Biochemist: The target is a DUF1573 domain-containing protein from Bacteroidota, or possibly one domain of it: MIIKKQVKTSCMRVLFITVLLATGLCSCNSEPSVLEIKGSDDSGSPEIKFTQLVHDFGKIEEGEKVACVFIFKNSGNKDLLISSATTSCGCTVPEFDDKPIPPGGDGKVEVVFDSVYRHGAQNKTITIMSNASKPMVILRIKAEVITKN

The starting minibinder is: GLADLGREFAEKFVRRFGIDDPRLRRIFERAIRELRRVERIRDPFRALEEVNRVLTEMLREIEEFAKEYPPRLRDAMEDFAEKRYVETMERLSQ

Co-folded model of the target and the binder:
Amino acid sequence: MIIKKQVKTSCMRVLFITVLLATGLCSCNSEPSVLEIKGSDDSGSPEIKFTQLVHDFGKIEEGEKVACVFIFKNSGNKDLLISSATTSCGCTVPEFDDKPIPPGGDGKVEVVFDSVYRHGAQNKTITIMSNASKPMVILRIKAEVITKN
Amino acid sequence: GLADLGREFAEKFVRRFGIDDPRLRRIFERAIRELRRVERIRDPFRALEEVNRVLTEMLREIEEFAKEYPPRLRDAMEDFAEKRYVETMERLSQ
């Protein structure tokens, strides 16, 4: 009986014929086969690592649109795909790489903040969802919006 | 459950600002109802995505609601809501 299995990361055991000859017990030899994992090579995961999680625009005048870029690397061993970049405020607009990022590759999330009708200290978040093993990363932008006199 | 998180969010917001407005109540009720539906999702990643969608939509509705208030109060409402959203998402992602 043969069970053909291809498993890259699992252990599989195949039993062959066990008998026929009851000889050679004490020879320290030869098992007919040693289990080796034959499965697909699907272990591992993408990983996302940002160089910075916070960008501070400092003081800006009301009405300015300001932008920054968050750079990240796929530090894992599988393709990284960002599935969404979302914000709770219409004043903050993200744009992200929507193509798979291979292992070791870089990507970016561009963020535009529109300060019209905003005042004082502003703290806004961008939530990044991906297929990484840690599927959620929160980025932040900060600004102090001053009123033009 | 997730609906309880939504109710907790709503209770903290109302306690913080003392606003009794049917529009605000409807915003929270909609979000809680949606979170109850998300409780049926078995895939943890899909569930987290759906919570994120529901909460960010709720925050956008609060942003629109708050436009009728003086700027200092509007900014306080939006900031408070965003902080609670971050706390909730961080709790759920652990």
């Amino acid at each position: 009986m043969i069970i053909k299995k291809q498993v890259k990361t699992s252990c599989m055991r195949v039993l062959f014929i066990t008998v026929l000859l009851a000889t050679g017990l004490c020879s320290c030899n030869s098992e007919p086969s040693v289990l080796e994992i034959k499965g697909s090579d699907d272990s591992g995961s993408p990983e996302i690592k940002f160089t910075q999680l916070v960008h501070d625009f400092g003081k800006i005048e009301e009405g300015e649109k300001v932008a920054c870029v968050f750079i990240f690397k796929n530090s894992g061993n599988k393709d990284l795909l960002i599935s969404s970049a979302t914000t709770s405020c219409g004043c903050t607009v993200p744009e992200f790489d929507d193509k798979p990022i291979p292992p070791g590759g870089d990507g970016k999330v561009e963020v535009v903040f529109d300060s019209v009708y905003r005042h004082g200290a502003q703290n806004k978040t961008i939530t990044i969802m991906s297929n990484a093993s840690k599927p959620m990363v929160i980025l932040r932008i900060k600004a102090e919006v001053i009123t033009k006199n | 459950g997730l609906a309880d998180l939504g109710r907790e969010f709503a209770e903290k917001f109302v306690r913080r600002f003392g606003i009794d407005d049917p529009r605000l109540r409807r915003i929270f009720e909609r979000a809680i109802r949606e979170l109850r539906r998300v409780e049926r999702i078995r895939d943890p990643f899909r569930a987290l995505e759906e919570v994120n969608r529901v909460l960010t939509e709720m925050l956008r509705e609060i942003e629109e609601f708050a436009k009728e208030y003086p700027p200092r109060l509007r900014d306080a409402m939006e900031d408070f809501a965003e902080k609670r959203y971050v706390e909730t998402m961080e709790r759920l992602s652990q």

Structural biologist: All structures and binding outcomes here are computed predictions, not measurements.

Biochemist: Do T56L, R74V and E82L together weaken or strengthen binding?

Structural biologist: Neither; predicted binding is steady. On binder helix 3, L56 fits more snugly against target T86 and T87. On helix 4, V74 loses the hydrogen bond to target Y117's backbone, and L82 still touches target T125 but cannot hydrogen-bond to it or S88. Gains and losses may cancel. The starting design remains the reference.

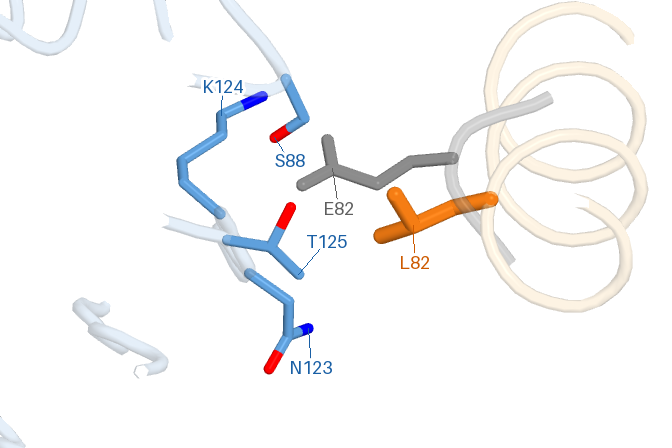
E82L beside target S88, K124 and T125, with the old side chain gray, the new one orange and target residues blue. Throughout, dashed lines are the polar contacts of just the one model drawn; only those that persist from model to model count as bonds in the text.

Biochemist: Up, down or flat: how does N52D affect binding?

Structural biologist: Down, in the prediction. This helix 3 position keeps its hydrogen bond to target T86 but becomes charged, while binder E78 loses its salt bridge to target K124. That loss may matter, though it lies on another helix.

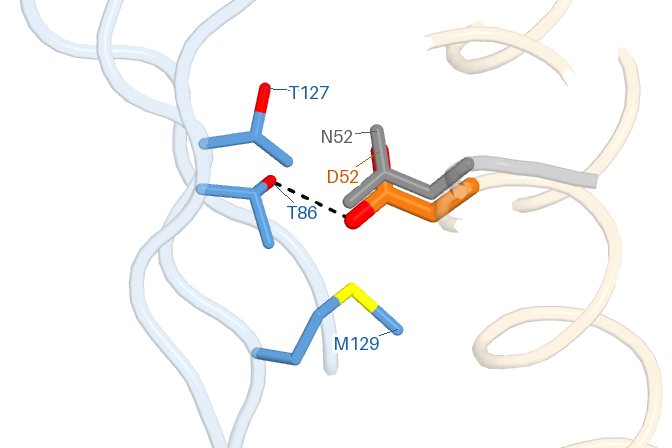
N52D near target T86, T127 and M129.

Biochemist: Would P44E, E82D and K83E tighten or loosen the grip?

Structural biologist: Tighten it, as modelled, making this the reference. Binder positions 44 and 83 stay off the target. The shorter D82 keeps hydrogen bonds to target S88 and T125 while giving up packing against K124 and T125 and a backbone bond. A short acid may suit those hydroxyls, but no change is isolated.

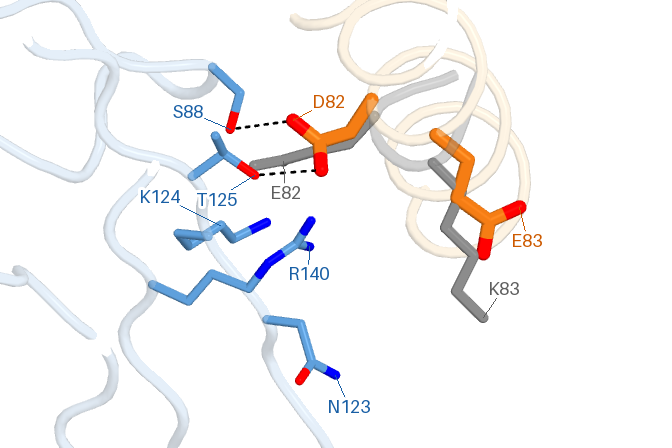
E82D and K83E near target S88, K124 and T125.

Biochemist: Do F45W and L92F strengthen or weaken binding?

Structural biologist: They are predicted to weaken it. On helix 3, F45 lies against target M129, S130 and P135. Tryptophan reaches S83 and bonds to S130's backbone but leaves M129, perhaps fitting that patch less well. Binder position 92 makes no lasting contact either way, though neighbouring S93 loses target M136.

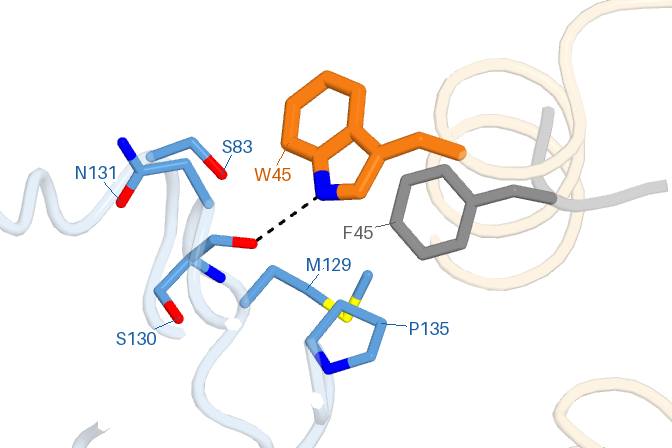
F45W among target S83, M129, S130 and P135.

Biochemist: Is binding up, down or flat with L59E?

Structural biologist: Computed binding goes down. Both side chains rest against target S88 from helix 3, but glutamate gains no hydrogen bond or salt bridge. Partly shielding an unpaired charge from water is probably costly.

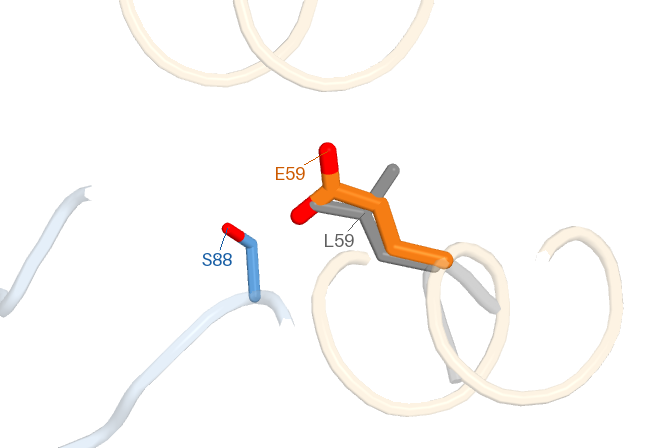
L59E beside target S88.

Biochemist: Would E90R loosen or tighten the hold?

Structural biologist: Neither, the prediction suggests. On helix 4, glutamate only grazes target M136, and arginine only grazes M136 and I138. Charge seems unimportant at this edge.

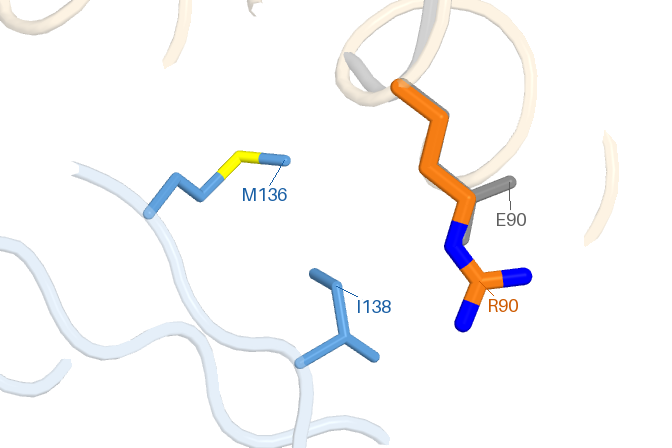
E90R near target M136 and I138, with the old binder overlaid on the new pose.

Biochemist: Do E44K, Y85K and V86T weaken or strengthen binding?

Structural biologist: They weaken predicted binding greatly. Binder K44 stays off the target. On helix 4, K85 keeps the hydrogen bond to target T127 but lacks tyrosine's ring, and position 86 shifts from target T125 to I138. Putting charge and polarity against this strand surface may hurt, but the three changes can't be separated.

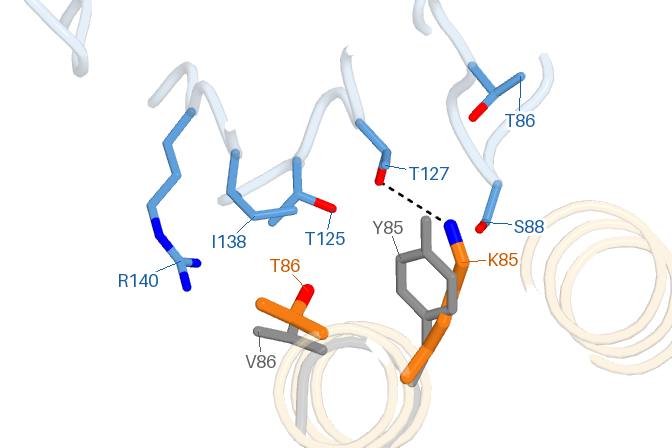
Y85K and V86T facing target T125, T127 and I138.

Biochemist: Up, down or flat for E44F?

Structural biologist: Flat, as computed. At the start of helix 3, glutamate has no lasting contact and the ring merely brushes target P135, probably burying little. Binder D82 gains a salt bridge to target R140 without evident benefit.

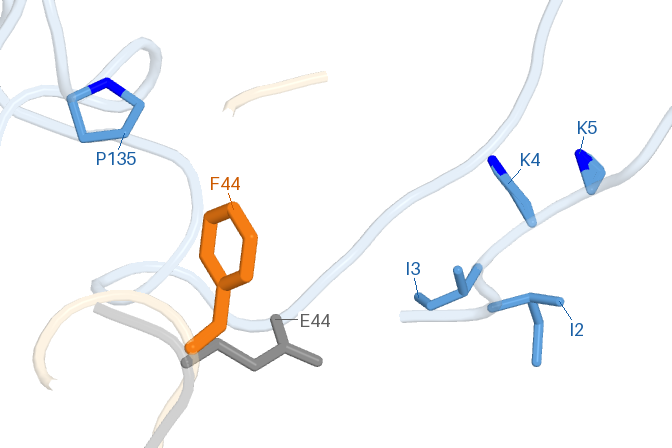
E44F near target P135 and residues I2 to K5.

Biochemist: Would L2M, N52E and L59Y tighten or loosen the grip?

Structural biologist: Loosen it considerably, in the model. Binder position 2, on helix 1, stays off the target. E52 still bonds to target T86, and Y59 still meets S88. However, binder E49 loses its hydrogen bond to target S83, and binder E78 its bridge to target K124. The larger side chains may disturb how the helices sit.

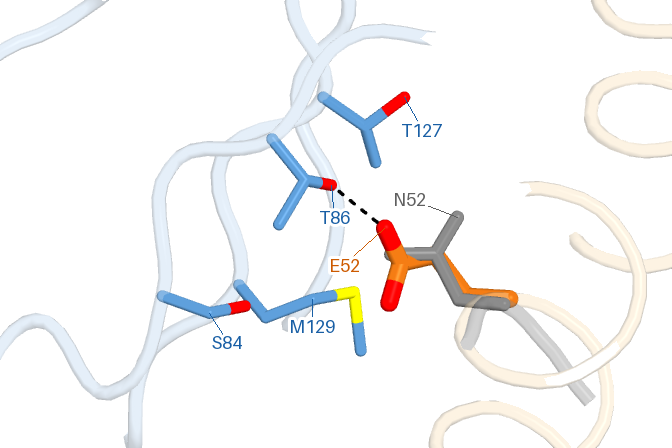
N52E near target S84, T86 and T127.

Biochemist: And do E44L, N52D and L59F strengthen or weaken it?

Structural biologist: Predicted binding is far weaker. Binder L44 finds no partner, D52 keeps the bond to target T86, and F59 stays against S88, so the contacts don't explain it. Another ring at 59 is suspect, but N52D also fared worse alone.

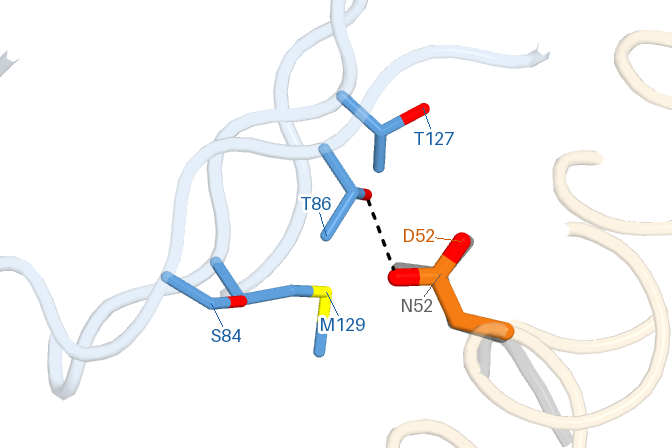
N52D beside target T86, T127 and M129.

Biochemist: Does L92V send binding up, down or nowhere?

Structural biologist: The prediction is flat. Neither side chain engages the target from this end of helix 4. Elsewhere, binder N52 gains target M129 and binder S93 loses target M136, among other shifts with no apparent net effect.

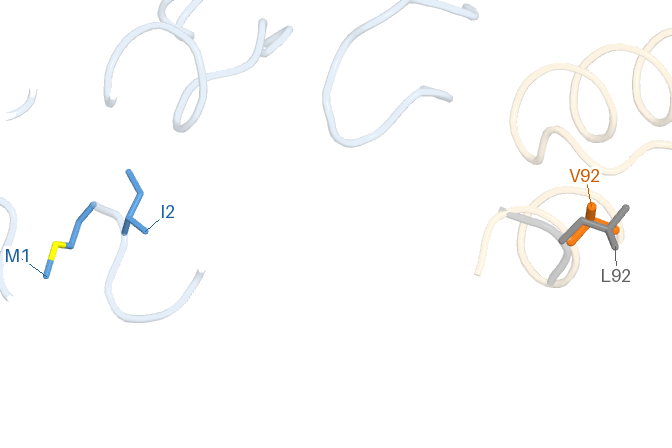
L92V shown with target M1 and I2.

Biochemist: Would A47S and R60E loosen or tighten the grip?

Structural biologist: They are expected to loosen it. Both are on helix 3, where position 47 stays clear of the target. R60 hydrogen-bonds to target T87 and lies along the loop at C89 and G90; glutamate loses all of that, which is the likelier cause.

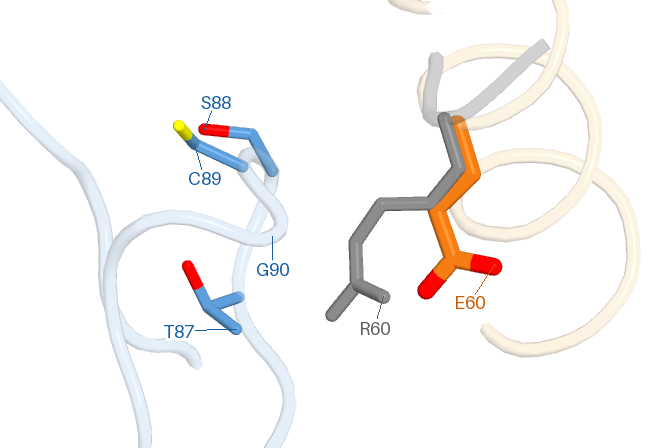
R60E near target T87, C89 and G90.

Biochemist: Does D79N weaken or strengthen binding?

Structural biologist: Neither, by prediction. On helix 4, aspartate skims target N123, whereas asparagine bonds to target A121's backbone. Binder D75 and D82 also gain backbone bonds, while E63 loses target C89. Extra hydrogen bonds need not help, since they can simply replace bonds to water.

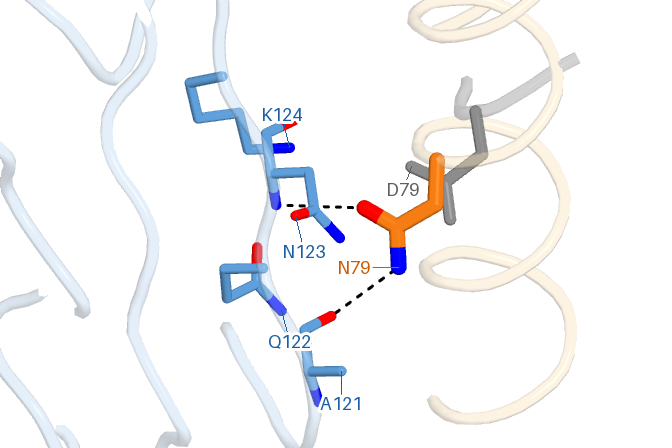
D79N beside target A121, Q122 and N123.

Biochemist: Up, down or flat with N52D and R60H?

Structural biologist: Up, in the prediction, and this becomes the reference. Binder D52 keeps its bond to target T86 and now nestles against T86 and M129. Binder H60 bonds to target T87's backbone and stays against C89, though not G90. N52D alone hurt the starting design, so its effect may depend on context, or histidine may outweigh it. R60H is never tested alone.

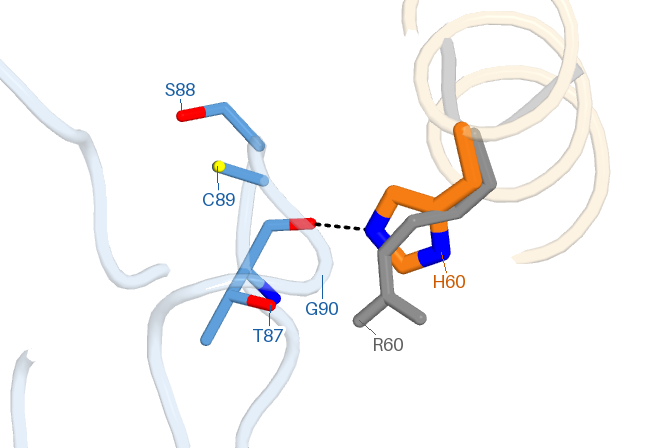
R60H beside target T87, C89 and G90.

Biochemist: Would E78H and M89F tighten or loosen the hold?

Structural biologist: Loosen it sharply, as modelled. On helix 4, E78 forms salt bridges with target R118 and K124. Histidine touches target C89 and hydrogen-bonds to K124 but offers no negative charge, the probable problem. Binder F89 still meets target M136, but binder S93 loses that contact, so the ring may contribute.

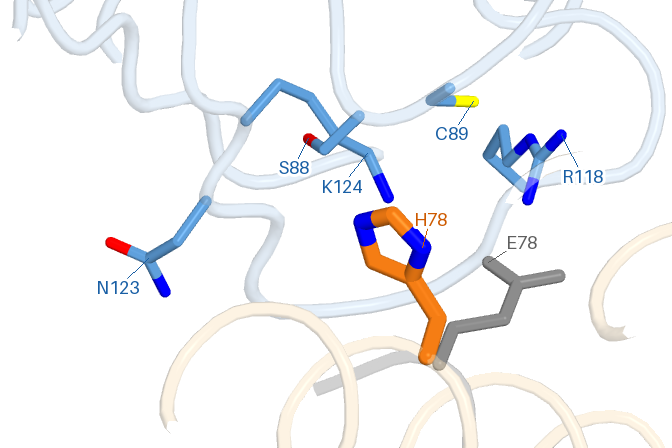
E78H among target C89, R118 and K124.

Biochemist: Does D79L strengthen or weaken binding?

Structural biologist: Predicted binding holds steady. Leucine gives up aspartate's faint contact with target N123 and finds no other. With asparagine also making little difference, this position appears tolerant.

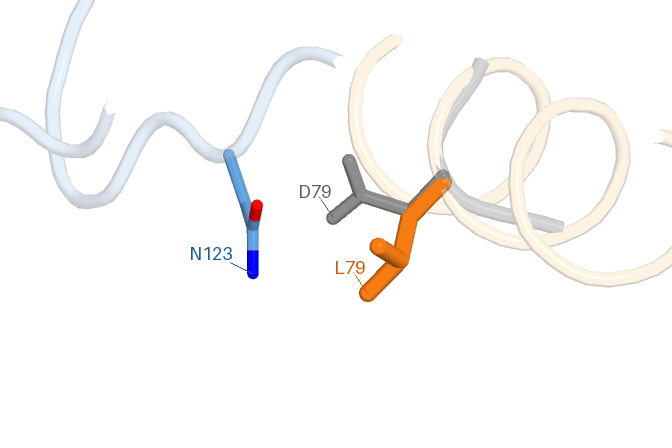
D79L near target N123.

Biochemist: Is D75N up, down or flat?

Structural biologist: Up, by prediction, making it the reference. On helix 4, aspartate only brushes target H119 and Q122; asparagine hydrogen-bonds to H119's backbone and to Q122. Its amide can donate as well as accept, which plausibly suits this spot. Binder D79 also bonds to target N123, although binder R74 now sits near the like-charged target R118.

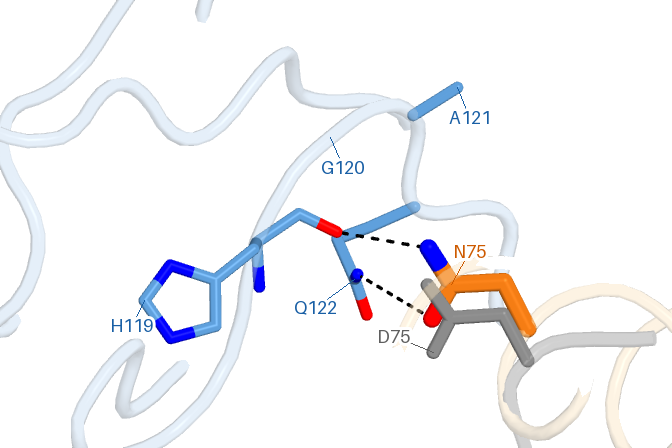
D75N beside target H119 and Q122.

Biochemist: Which design is best overall?

Structural biologist: That one, carrying P44E, N52D, R60H, D75N, E82D and K83E. It is predicted to bind far better than the start, with a confidently modelled interface.

Its sequence is: GLADLGREFAEKFVRRFGIDDPRLRRIFERAIRELRRVERIRDEFRALEEVDRVLTEMLHEIEEFAKEYPPRLRNAMEDFADERYVETMERLSQ

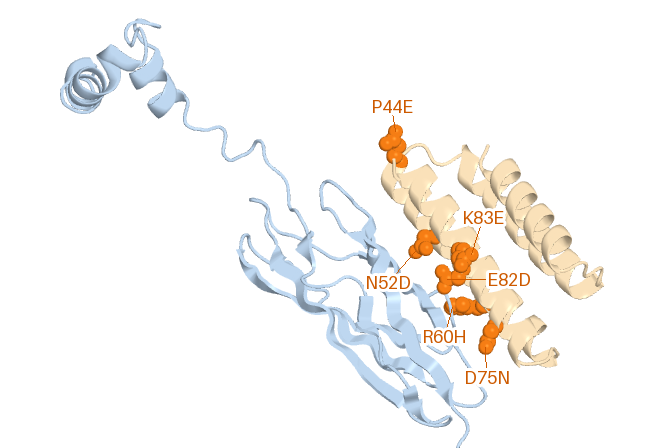
The final complex, with the target pale blue, the binder pale orange and side chains that differ from the start as orange spheres.

Biochemist: What does this target want from a binder?

Structural biologist: The predictions favor two helices laid across strands and loops rich in serine and threonine. On binder helix 3, they favor F45 and L48 against target M129, leucine at 59 against S88, and hydrogen-bonding side chains at 49 and 52 for S83 and T86. Histidine or arginine at 60 reaches target T87 and C89, and E63 pairs with target R118. Aspartate at 52 appears in an improvement only alongside H60.

On helix 4, they favor asparagine at 75 for target H119 and Q122, an acid at 78 for R118 and K124, and aspartate at 82 for S88 and T125. Binder Y85, V86 and M89 cover target T127, T125 and M136. Binder positions 44, 79, 90 and 92 tolerate some variation.

The clearest thing to avoid is glutamate at 59. Combined changes also argue, less firmly, against rings at 59 or 89, tryptophan at 45, an acid at 60, losing the charge at 78, and lysine at 85 with threonine at 86.